Mutating a nanobody against a halobacterial output domain

The target was a halobacterial output domain-containing protein from Haloarchaeobius.

Target sequence, possibly a single domain of the protein: MHEDEHTESKATVQRQFDFEGIDPSMAVVQTLAEATEQPPLQVETLFDYIDPDALDTLLRSSGHGDFEPVTSVVFSIEERTVTVGCDGFVVVAGP

Starting nanobody, numbered sequentially along the chain: QVQLVESGGGLVQPRGSLRLSCAASGFGVVIFSVSWYRQAPGKEREMVSTIKLYSRKINYSDSVKGRFTISRDNAKNTVYLHMNSLKPEDTAVYYCNAKTLDDNPWGQGTQVTVSS

A model of the two together, with the target as the first chain:
């Protein structure tokens, strides 16, 4: 038997950042905080899902000195999909 | 908008200890770092300690290194400054300051007085 599920109140949060001024990992945390409406020090730990230093390194090195850049990284945190573009665009969608 | 409230100041004897609290409130805004500053009468406000919350890096000024410890309790949305081996020259108003995406708010300060 399959119960009727009704999904409500999904916020897709989109933000544009300047990665010269903020690390990509911190941009993700900020966007997650907005999507989840969490208190300032209670945001899901990025460390549980992806290495923030590796994320920062990857996105800052993409496209440098080359016209064939990696355009984005996509990963899941629980039931949310996170997309981070090397151009500074961050999307948190779901659940 | 993040709001910061300091507490825990007071009068203490030399070589004593105090714990200051910087309680943060607000929703949907991340604090990237919290710094403690202090300002003694007639002096400029000076940095005491900084904690970068997601990189876990901590810095101390030379004047407090080894005596003060900064820590956090995320469940209580609070950053602490544990002050040990206090000296009369630590007498000051202590302020916390947060770095967020949009602004760098300050608390109103808490007085620490170390008697001579």
């Amino acid at each position: 038997m399959h119960e009727d599920e009704h999904t409500e109140s999904k916020a897709t949060v989109q933000r544009q950042f300047d990665f010269e001024g903020i690390d990509p990992s911190m941009a993700v945390v900020q966007t997650l905080a907005e999507a989840t409406e969490q208190p300032p020090l209670q945001v899901e730990t990025l460390f549980d899902y992806i290495d923030p230093d590796a994320l920062d390194t990857l996105l800052r090195s993409s496209g440098h000195g080359d016209f064939e850049p990696v355009t984005s990284v996509v990963f899941s945190i629980e039931e949310r999909t996170v997309t981070v573009g090397c151009d500074g665009f961050v999307v948190v969608a779901g659940p | 908008q993040v709001q910061l409230v300091e507490s825990g100041g007071g009068l203490v004897q030399p070589r004593g200890s105090l714990r200051l609290s910087c309680a943060a409130s607000g929703f949907g805004v991340v604090i990237f770092s919290v710094s403690w500053y202090r300002q003694a009468p007639g002096k400029e406000r000076e940095m005491v300690s900084t904690i970068k919350l997601y990189s876990r890096k901590i810095n101390y000024s030379d004047s407090v290194k080894g005596r003060f410890t900064i820590s956090r309790d995320n469940a209580k949305n609070t950053v602490y400054l544990h002050m040990n081996s206090l000296k009369p020259e630590d007498t000051a108003v202590y302020y916390c300051n947060a770095k967020t995406l949009d602004d760098n708010p300050w608390g109103q300060g808490t007085q620490v007085t170390v008697s001579s």

All structures and effects described here are predictions from computer models, and none has been checked by experiment.

The first variant carried tyrosine in place of Val29 in the nanobody's CDR1, a mutation predicted to be neutral. The starting design had no reliable docked position, and in the variant Tyr29 only grazed target Gln30 and Pro40. The larger ring apparently found little to do, and the starting design remained the running best.

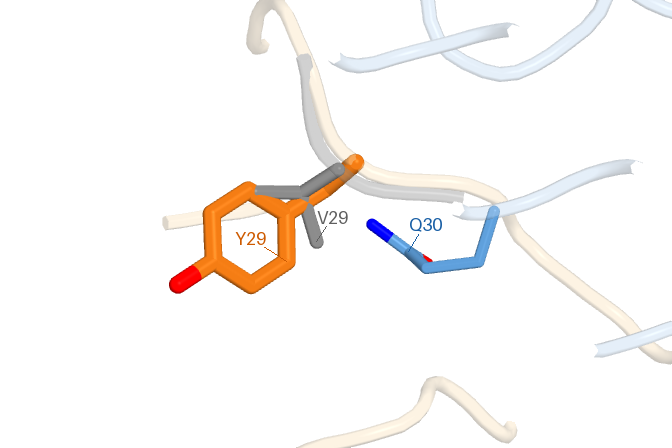
Tyrosine in place of Val29 near target Gln30, with the old side chain in gray, the new one in orange and target residues in blue. Each close-up shows one of several predicted models, with close polar atoms joined by dashes; only those that persist from model to model count as bonds in the text.

The next variant combined tryptophan in place of Phe32 in CDR1 with arginine in place of Tyr54 and lysine in place of Arg56 in CDR2. Together they were predicted to be tolerated, without any gain. Neither design could be placed on the target with confidence, so no contacts were available to interpret, and the running best was unchanged.

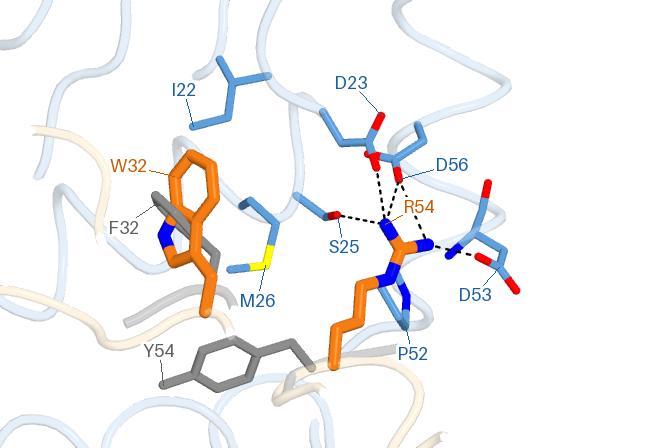
Arginine in place of Tyr54 and tryptophan in place of Phe32, with target residues including Ile22, Met26, Asp53 and Asp56.

Leucine in place of Gly28 in CDR1, together with methionine in place of Tyr54, was predicted to be deleterious. The docking again remained uncertain, leaving the decline unexplained and attributable to either mutation. Both were discarded.

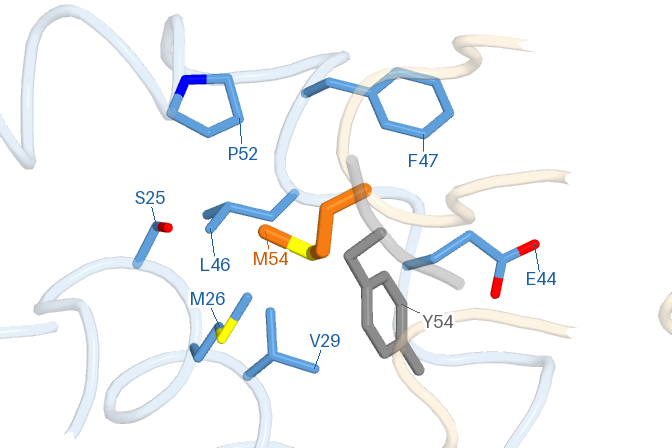
Methionine in place of Tyr54, with target residues including Met26, Val29, Leu46 and Phe47.

Phenylalanine in place of Tyr54, on its own, was predicted to stabilize the complex. Where the tyrosine design had lacked a dependable orientation, Phe54 now rested against Met26 and Val29 in a target helix. The two side chains differ only by a hydroxyl group, which suggests that this nonpolar patch accepted a ring more readily when no polar group had to be buried with it. This variant became the running best.

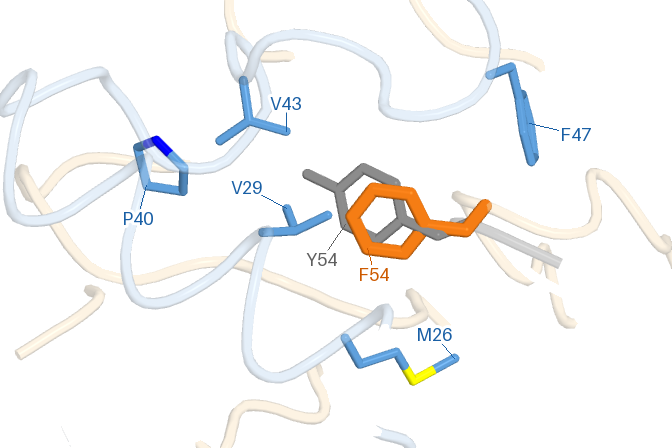
Phenylalanine in place of Tyr54, with target Met26, Val29, Pro40, Val43 and Phe47.

Asparagine in place of Phe27 in CDR1 and isoleucine in place of Leu101 in CDR3 were then predicted to boost binding. Phe27 had lain against the target loop at Glu37, Gln38 and Pro39, whereas Asn27 kept the contact with Gln38 and formed a hydrogen bond to the backbone of Glu37. Leu101 had touched target Phe17, and Ile101 also reached Ile22 and Gln30. A polar partner for the loop and a better-fitting aliphatic side chain were both plausible reasons, but their contributions could not be separated. Both were carried forward.

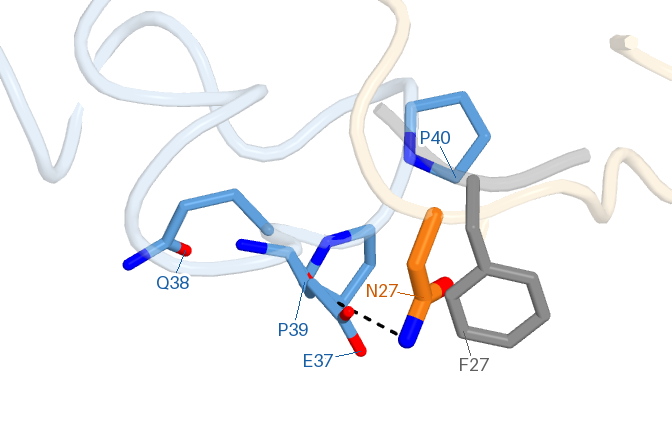
Asparagine in place of Phe27, beside target Glu37, Gln38, Pro39 and Pro40.

Alanine in place of the nanobody's Val29 was predicted to diminish binding. Like valine, it made only glancing contact with the target around Gln30 and Pro40. The losses lay elsewhere: nanobody Val30 left target Val43, and both Arg56 and the framework residue Arg72 lost their salt bridges to target Glu44. Valine may therefore have helped to hold CDR1 in shape more effectively than the smaller alanine, and it was retained.

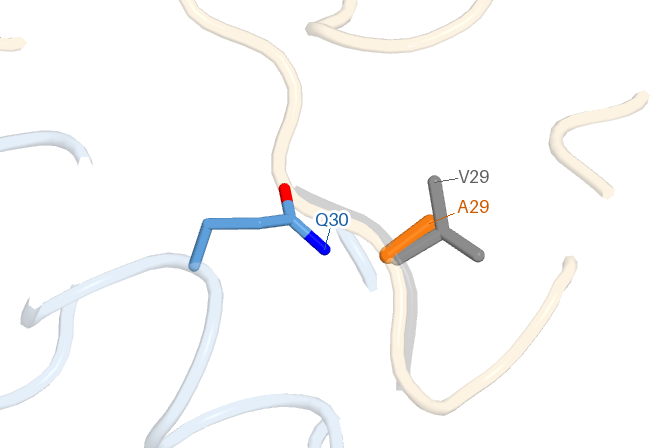
Alanine in place of nanobody Val29, near target Gln30.

A variant with leucine in place of Val30 in CDR1 was predicted to destabilize the complex. Valine had packed against target Val29, Gln30 and Val43, with its backbone hydrogen-bonded to Gln30. Leucine preserved all of this and added Ala33 and Pro40, while nanobody Phe32 gained contact with target Ile22, and Ile101 with target Arg15. These additions did not explain the decline, and they showed that more contact need not mean a better design. The running best kept Val30.

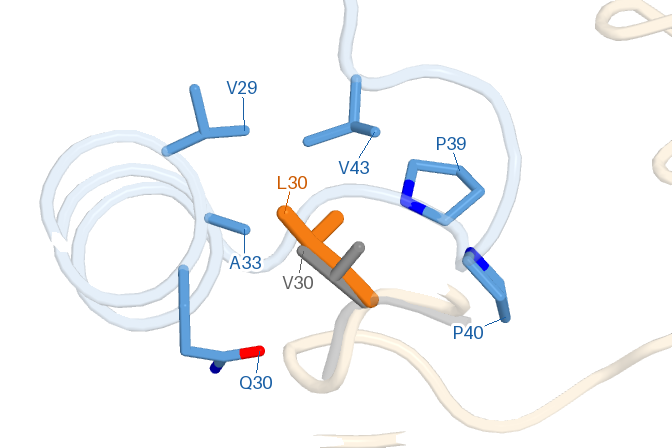
Leucine in place of Val30, with target Val29, Gln30, Ala33, Pro39, Pro40 and Val43.

Asparagine in place of both Val30 and Arg56 was predicted to be severely damaging. The variant no longer docked convincingly. Val30 had occupied a largely hydrophobic site by target Val29 and Val43, where an amide would probably be costly to bury, and Arg56 had paired with target Glu44, whose charge asparagine cannot balance. Either change could have been responsible, and neither was kept.

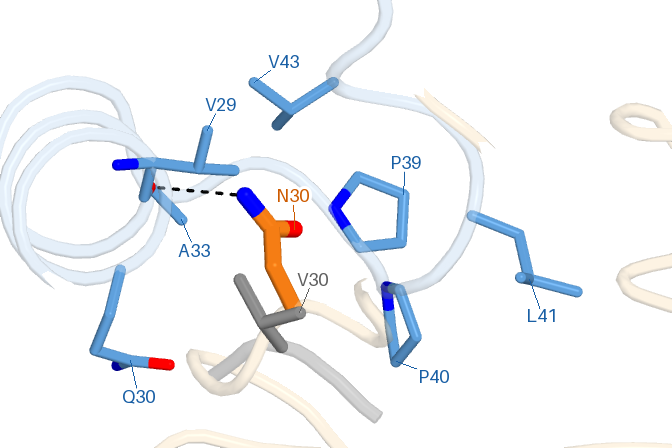
Asparagine in place of Val30, with target residues including Val29, Gln30, Ala33 and Val43.

Leucine in place of both Val30 and Phe54 was predicted to be advantageous. Leu30 kept its backbone hydrogen bond to target Gln30 and now lay among Val29, Ala33, Gln38, Val43 and Leu46. Leu54 retained the contacts that phenylalanine had by then made with target Met26, Val43 and Phe47, and added Glu44, although framework Asn74 lost a hydrogen bond to the backbone of target Leu41. Since Leu30 alone had been unfavorable, the mutation at position 54 made the difference in this setting. Both residues bordered target Val43, so the smaller side chain at 54 may have let the larger one at 30 settle. The pair entered the running best.

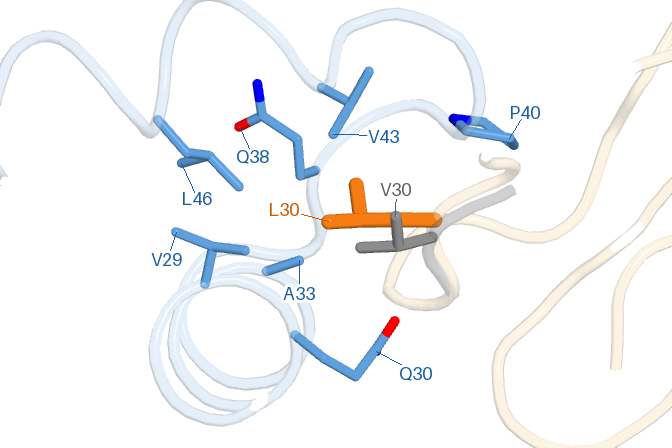
Leucine in place of Val30, with target residues including Val29, Ala33, Gln38, Val43 and Leu46.

The next variant had tryptophan in place of Phe32 and arginine in place of Lys57 in CDR2, and was predicted to diminish binding sharply. Phe32 had rested on target Met26 and Val43, while Trp32 touched Met26 and Ile22. Leu30 also lost target Gln38 and Leu46, and Leu54 lost Glu44. The larger ring may have displaced its neighbors in this variant. Position 57 had no consistent target contact with either side chain, but an indirect effect could not be excluded. The running best stood.

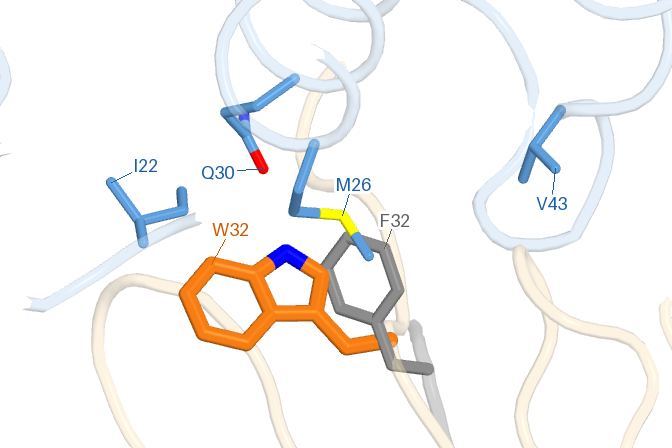
Tryptophan in place of Phe32, with target Ile22, Met26, Gln30 and Val43.

Phenylalanine in place of Asn27, with threonine in place of nanobody Val29, was predicted to be strongly deleterious. The restored ring lay along target Glu37, Gln38 and Pro39 but gave up the hydrogen bond to the Glu37 backbone, and Thr29 remained at the fringe of the interface. Framework Asn74 and Asn77 also lost hydrogen bonds, with target Gln42 and Leu41 respectively. The result was consistent with a useful role for Asn27, although threonine might have contributed. Both mutations were dropped.

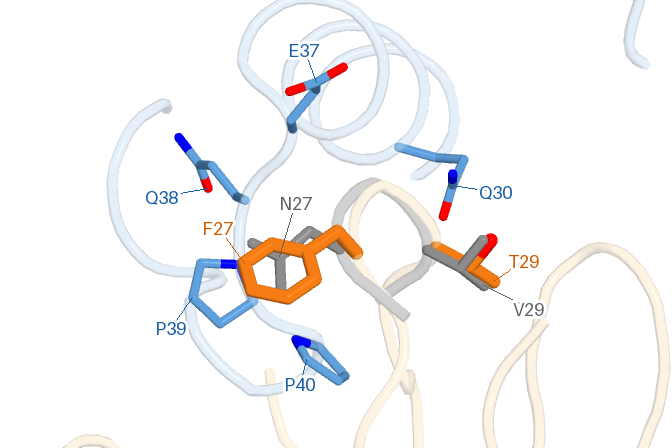
Phenylalanine in place of Asn27 and threonine in place of Val29, with target Gln30 and Glu37 through Pro40.

Another variant combined tryptophan in place of Phe32, glycine in place of the adjacent Ser33 and arginine in place of Lys57. It was predicted to destabilize the complex greatly, and no reliable binding mode emerged. Of the original residues, only Phe32 had touched the target consistently, at Met26 and Val43. The contacts could not identify the cause, and the variant was set aside.

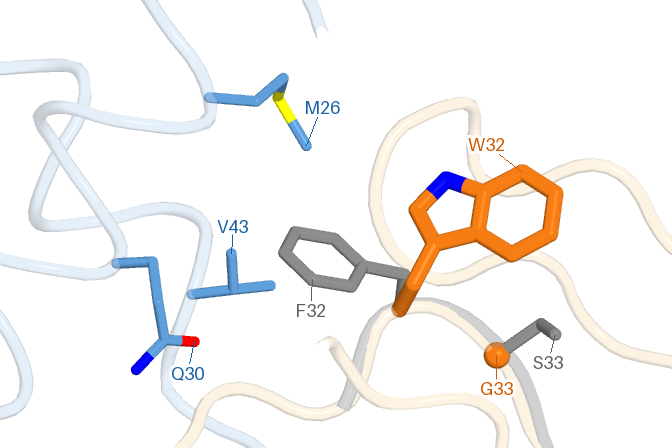
Tryptophan in place of Phe32 and glycine in place of Ser33, overlaid on the earlier design's pose with target Met26, Gln30 and Val43.

Glutamate in place of Gly28, glycine in place of Ile31 and tryptophan in place of Phe32, all in CDR1, were predicted to be highly damaging. The docking became uncertain. Gly28 had used its backbone to hydrogen-bond with target Gln30 and Gln38, a close approach that might leave little room for a side chain. Ile31 had covered target Pro40 and Leu41, which glycine could not do. With Phe32 also altered, no single mutation could be blamed, and none was adopted.

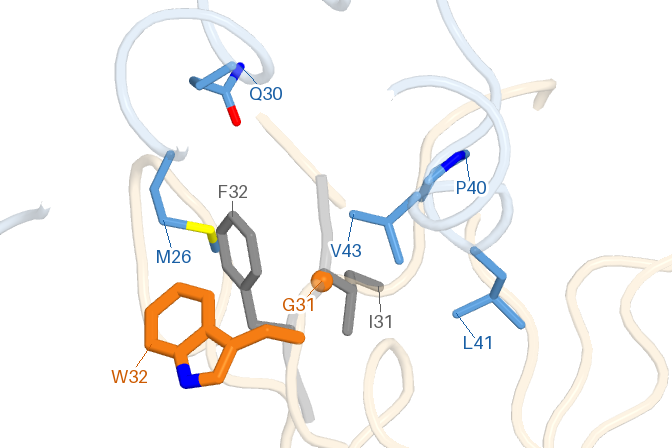
Tryptophan in place of Phe32 and glycine in place of Ile31, overlaid on the earlier design's pose with target Met26, Gln30, Pro40, Leu41 and Val43.

Phenylalanine in place of nanobody Val29, glutamate in place of Phe32 and methionine in place of Leu53 in CDR2 were predicted to diminish binding greatly. This variant also lacked a credible position on the target. Introducing a charge where Phe32 had met target Met26 and Val43 was a likely liability, though the other mutations could have disturbed CDR1 or the packing of Leu53 against target Leu41. The running best was unchanged.

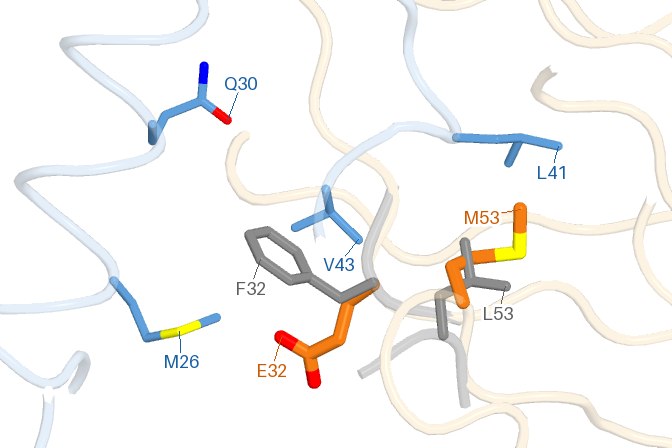
Glutamate in place of Phe32 and methionine in place of Leu53, overlaid on the earlier design's pose with target Met26, Gln30, Leu41 and Val43.

Tryptophan in place of Phe32, glycine in place of Ser33 and glutamate in place of Lys99 in CDR3 were predicted to be beneficial. Trp32 kept the phenylalanine's contacts with target Met26 and Val43 and extended to Val29 and Phe47. Leu54 gave up Met26 and Val43, as though yielding that surface to the larger ring, and Asn74 lost its hydrogen bond with target Gln42. Positions 33 and 99 had no lasting target contact before or after.

Trp32 and Gly33 had fared very poorly when accompanied by Arg57 and Lys99, so their effect depended on context. Keeping Lys57, introducing Glu99, or both must have mattered. Glu99 may have acted through loop shape or overall charge, but the contacts did not settle this. All three mutations joined the running best.

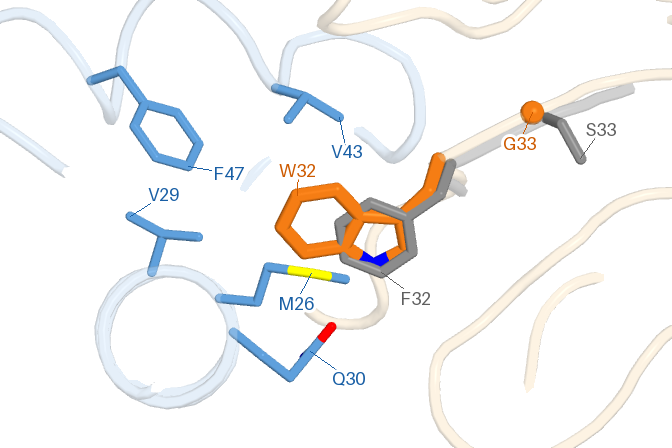
Tryptophan in place of Phe32 and glycine in place of Ser33, with target Met26, Val29, Gln30, Val43 and Phe47.

Proline in place of Ile31 was predicted to destabilize the complex severely, leaving no trustworthy docked structure. Ile31 had packed against target Pro40 and Leu41 and formed a main-chain hydrogen bond with Pro40. Proline lacks the amide hydrogen needed for that bond and also restricts the backbone, which probably accounted for the loss. Isoleucine was retained.

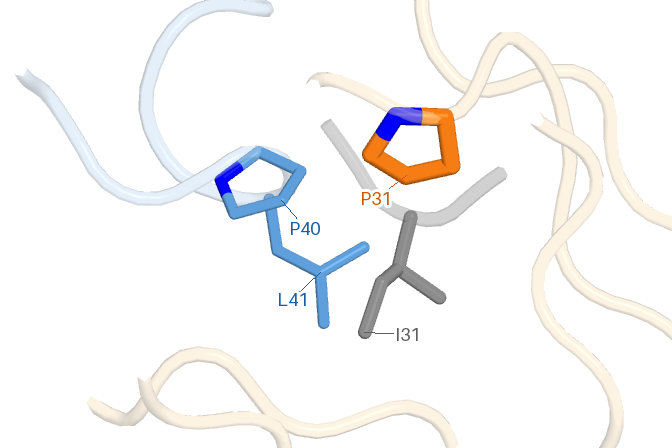
Proline in place of Ile31, beside target Pro40 and Leu41.

A variant with phenylalanine in place of Asn27, tyrosine in place of Trp32 and phenylalanine in place of Ile101 was predicted to be strongly deleterious. Its placement on the target was unresolved. Phe27 could not reproduce the side-chain hydrogen bond to target Glu37, Tyr32 would bring a hydroxyl to the nonpolar patch, and Phe101 might crowd target Phe17 and Ile22. These possibilities could not be distinguished, and the running best stayed as it was.

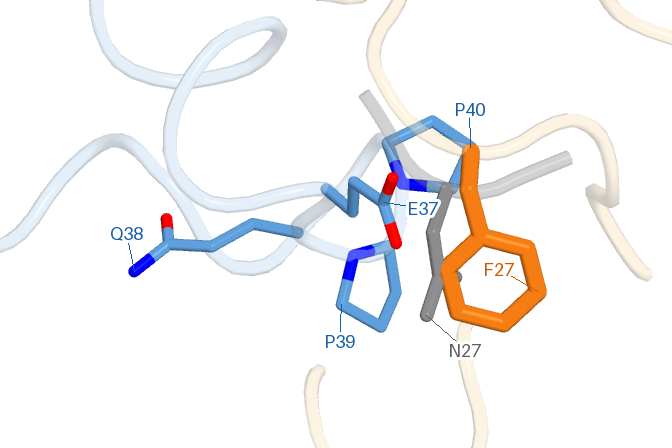
Phenylalanine in place of Asn27, beside target Glu37, Gln38, Pro39 and Pro40.

Aspartate in place of Gly28, with glycine in place of Leu54, was predicted to be very damaging. Here too the model found no dependable arrangement. Aspartate would add bulk and negative charge where Gly28 had bonded to target Gln30 and Gln38, near the acidic Glu34 and Glu37. Glycine would remove the side chain that had rested on target Glu44 and Phe47. Either could have caused the decline, and both were rejected.

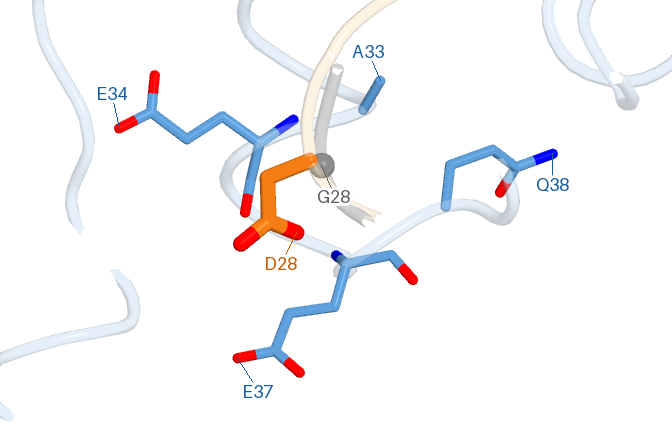
Aspartate in place of Gly28, overlaid on the earlier design's pose with target Ala33, Glu34, Glu37 and Gln38.

The best design overall thus differed from the start in carrying Asn27, Leu30, Trp32, Gly33, Leu54, Glu99 and Ile101. It was predicted to be far better than the starting nanobody, and its interface was modelled with confidence.

Final sequence: QVQLVESGGGLVQPRGSLRLSCAASGNGVLIWGVSWYRQAPGKEREMVSTIKLLSRKINYSDSVKGRFTISRDNAKNTVYLHMNSLKPEDTAVYYCNAETIDDNPWGQGTQVTVSS

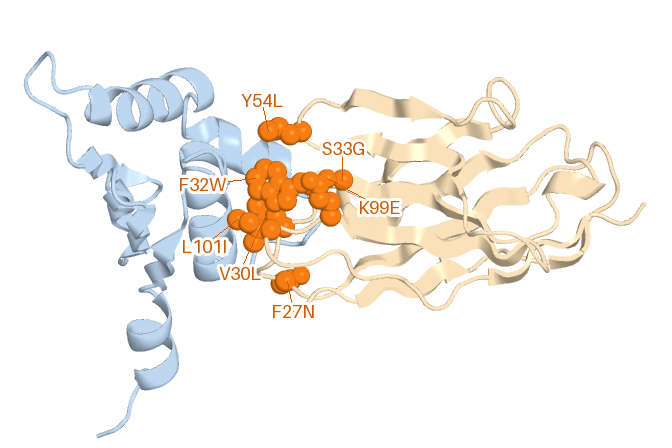
The whole final complex, with the target in pale blue, the nanobody in pale orange and the side chains that differ from the start as orange spheres.

For this target, the predictions favor an interface led by CDR1, with hydrophobic side chains covering the helical patch of target Met26, Val29, Ala33, Val43, Leu46 and Phe47. Nanobody Leu30 and Trp32 filled that role, with Leu54 alongside on target Glu44 and Phe47. Their sizes appeared to need matching: Leu30 was favored with Leu54 but not Phe54, and Trp32 only in the company of Gly33, Lys57 and Glu99.

Along the target loop from Glu37 to Leu41, the models favor a small polar side chain at nanobody position 27, glycine at 28 and an aliphatic residue with a free backbone amide at 31. Nanobody Leu53 and Asn74 added packing on target Leu41, and Asn77 on Pro40. They also favor keeping Arg56 and Arg72 opposite target Glu44 and, in CDR3, Ile101 against target Phe17, Ile22 and Gln30, with Asp102 paired to target Arg15.

The clearest mutations to avoid, on these predictions, are proline at nanobody position 31 and alanine at 29. Side chains at 28, polar or charged residues at 30 and 32, glycine at 31 or 54, arginine at 57 and loss of the positive charge at 56 also look unfavorable, although each was tested only alongside other mutations.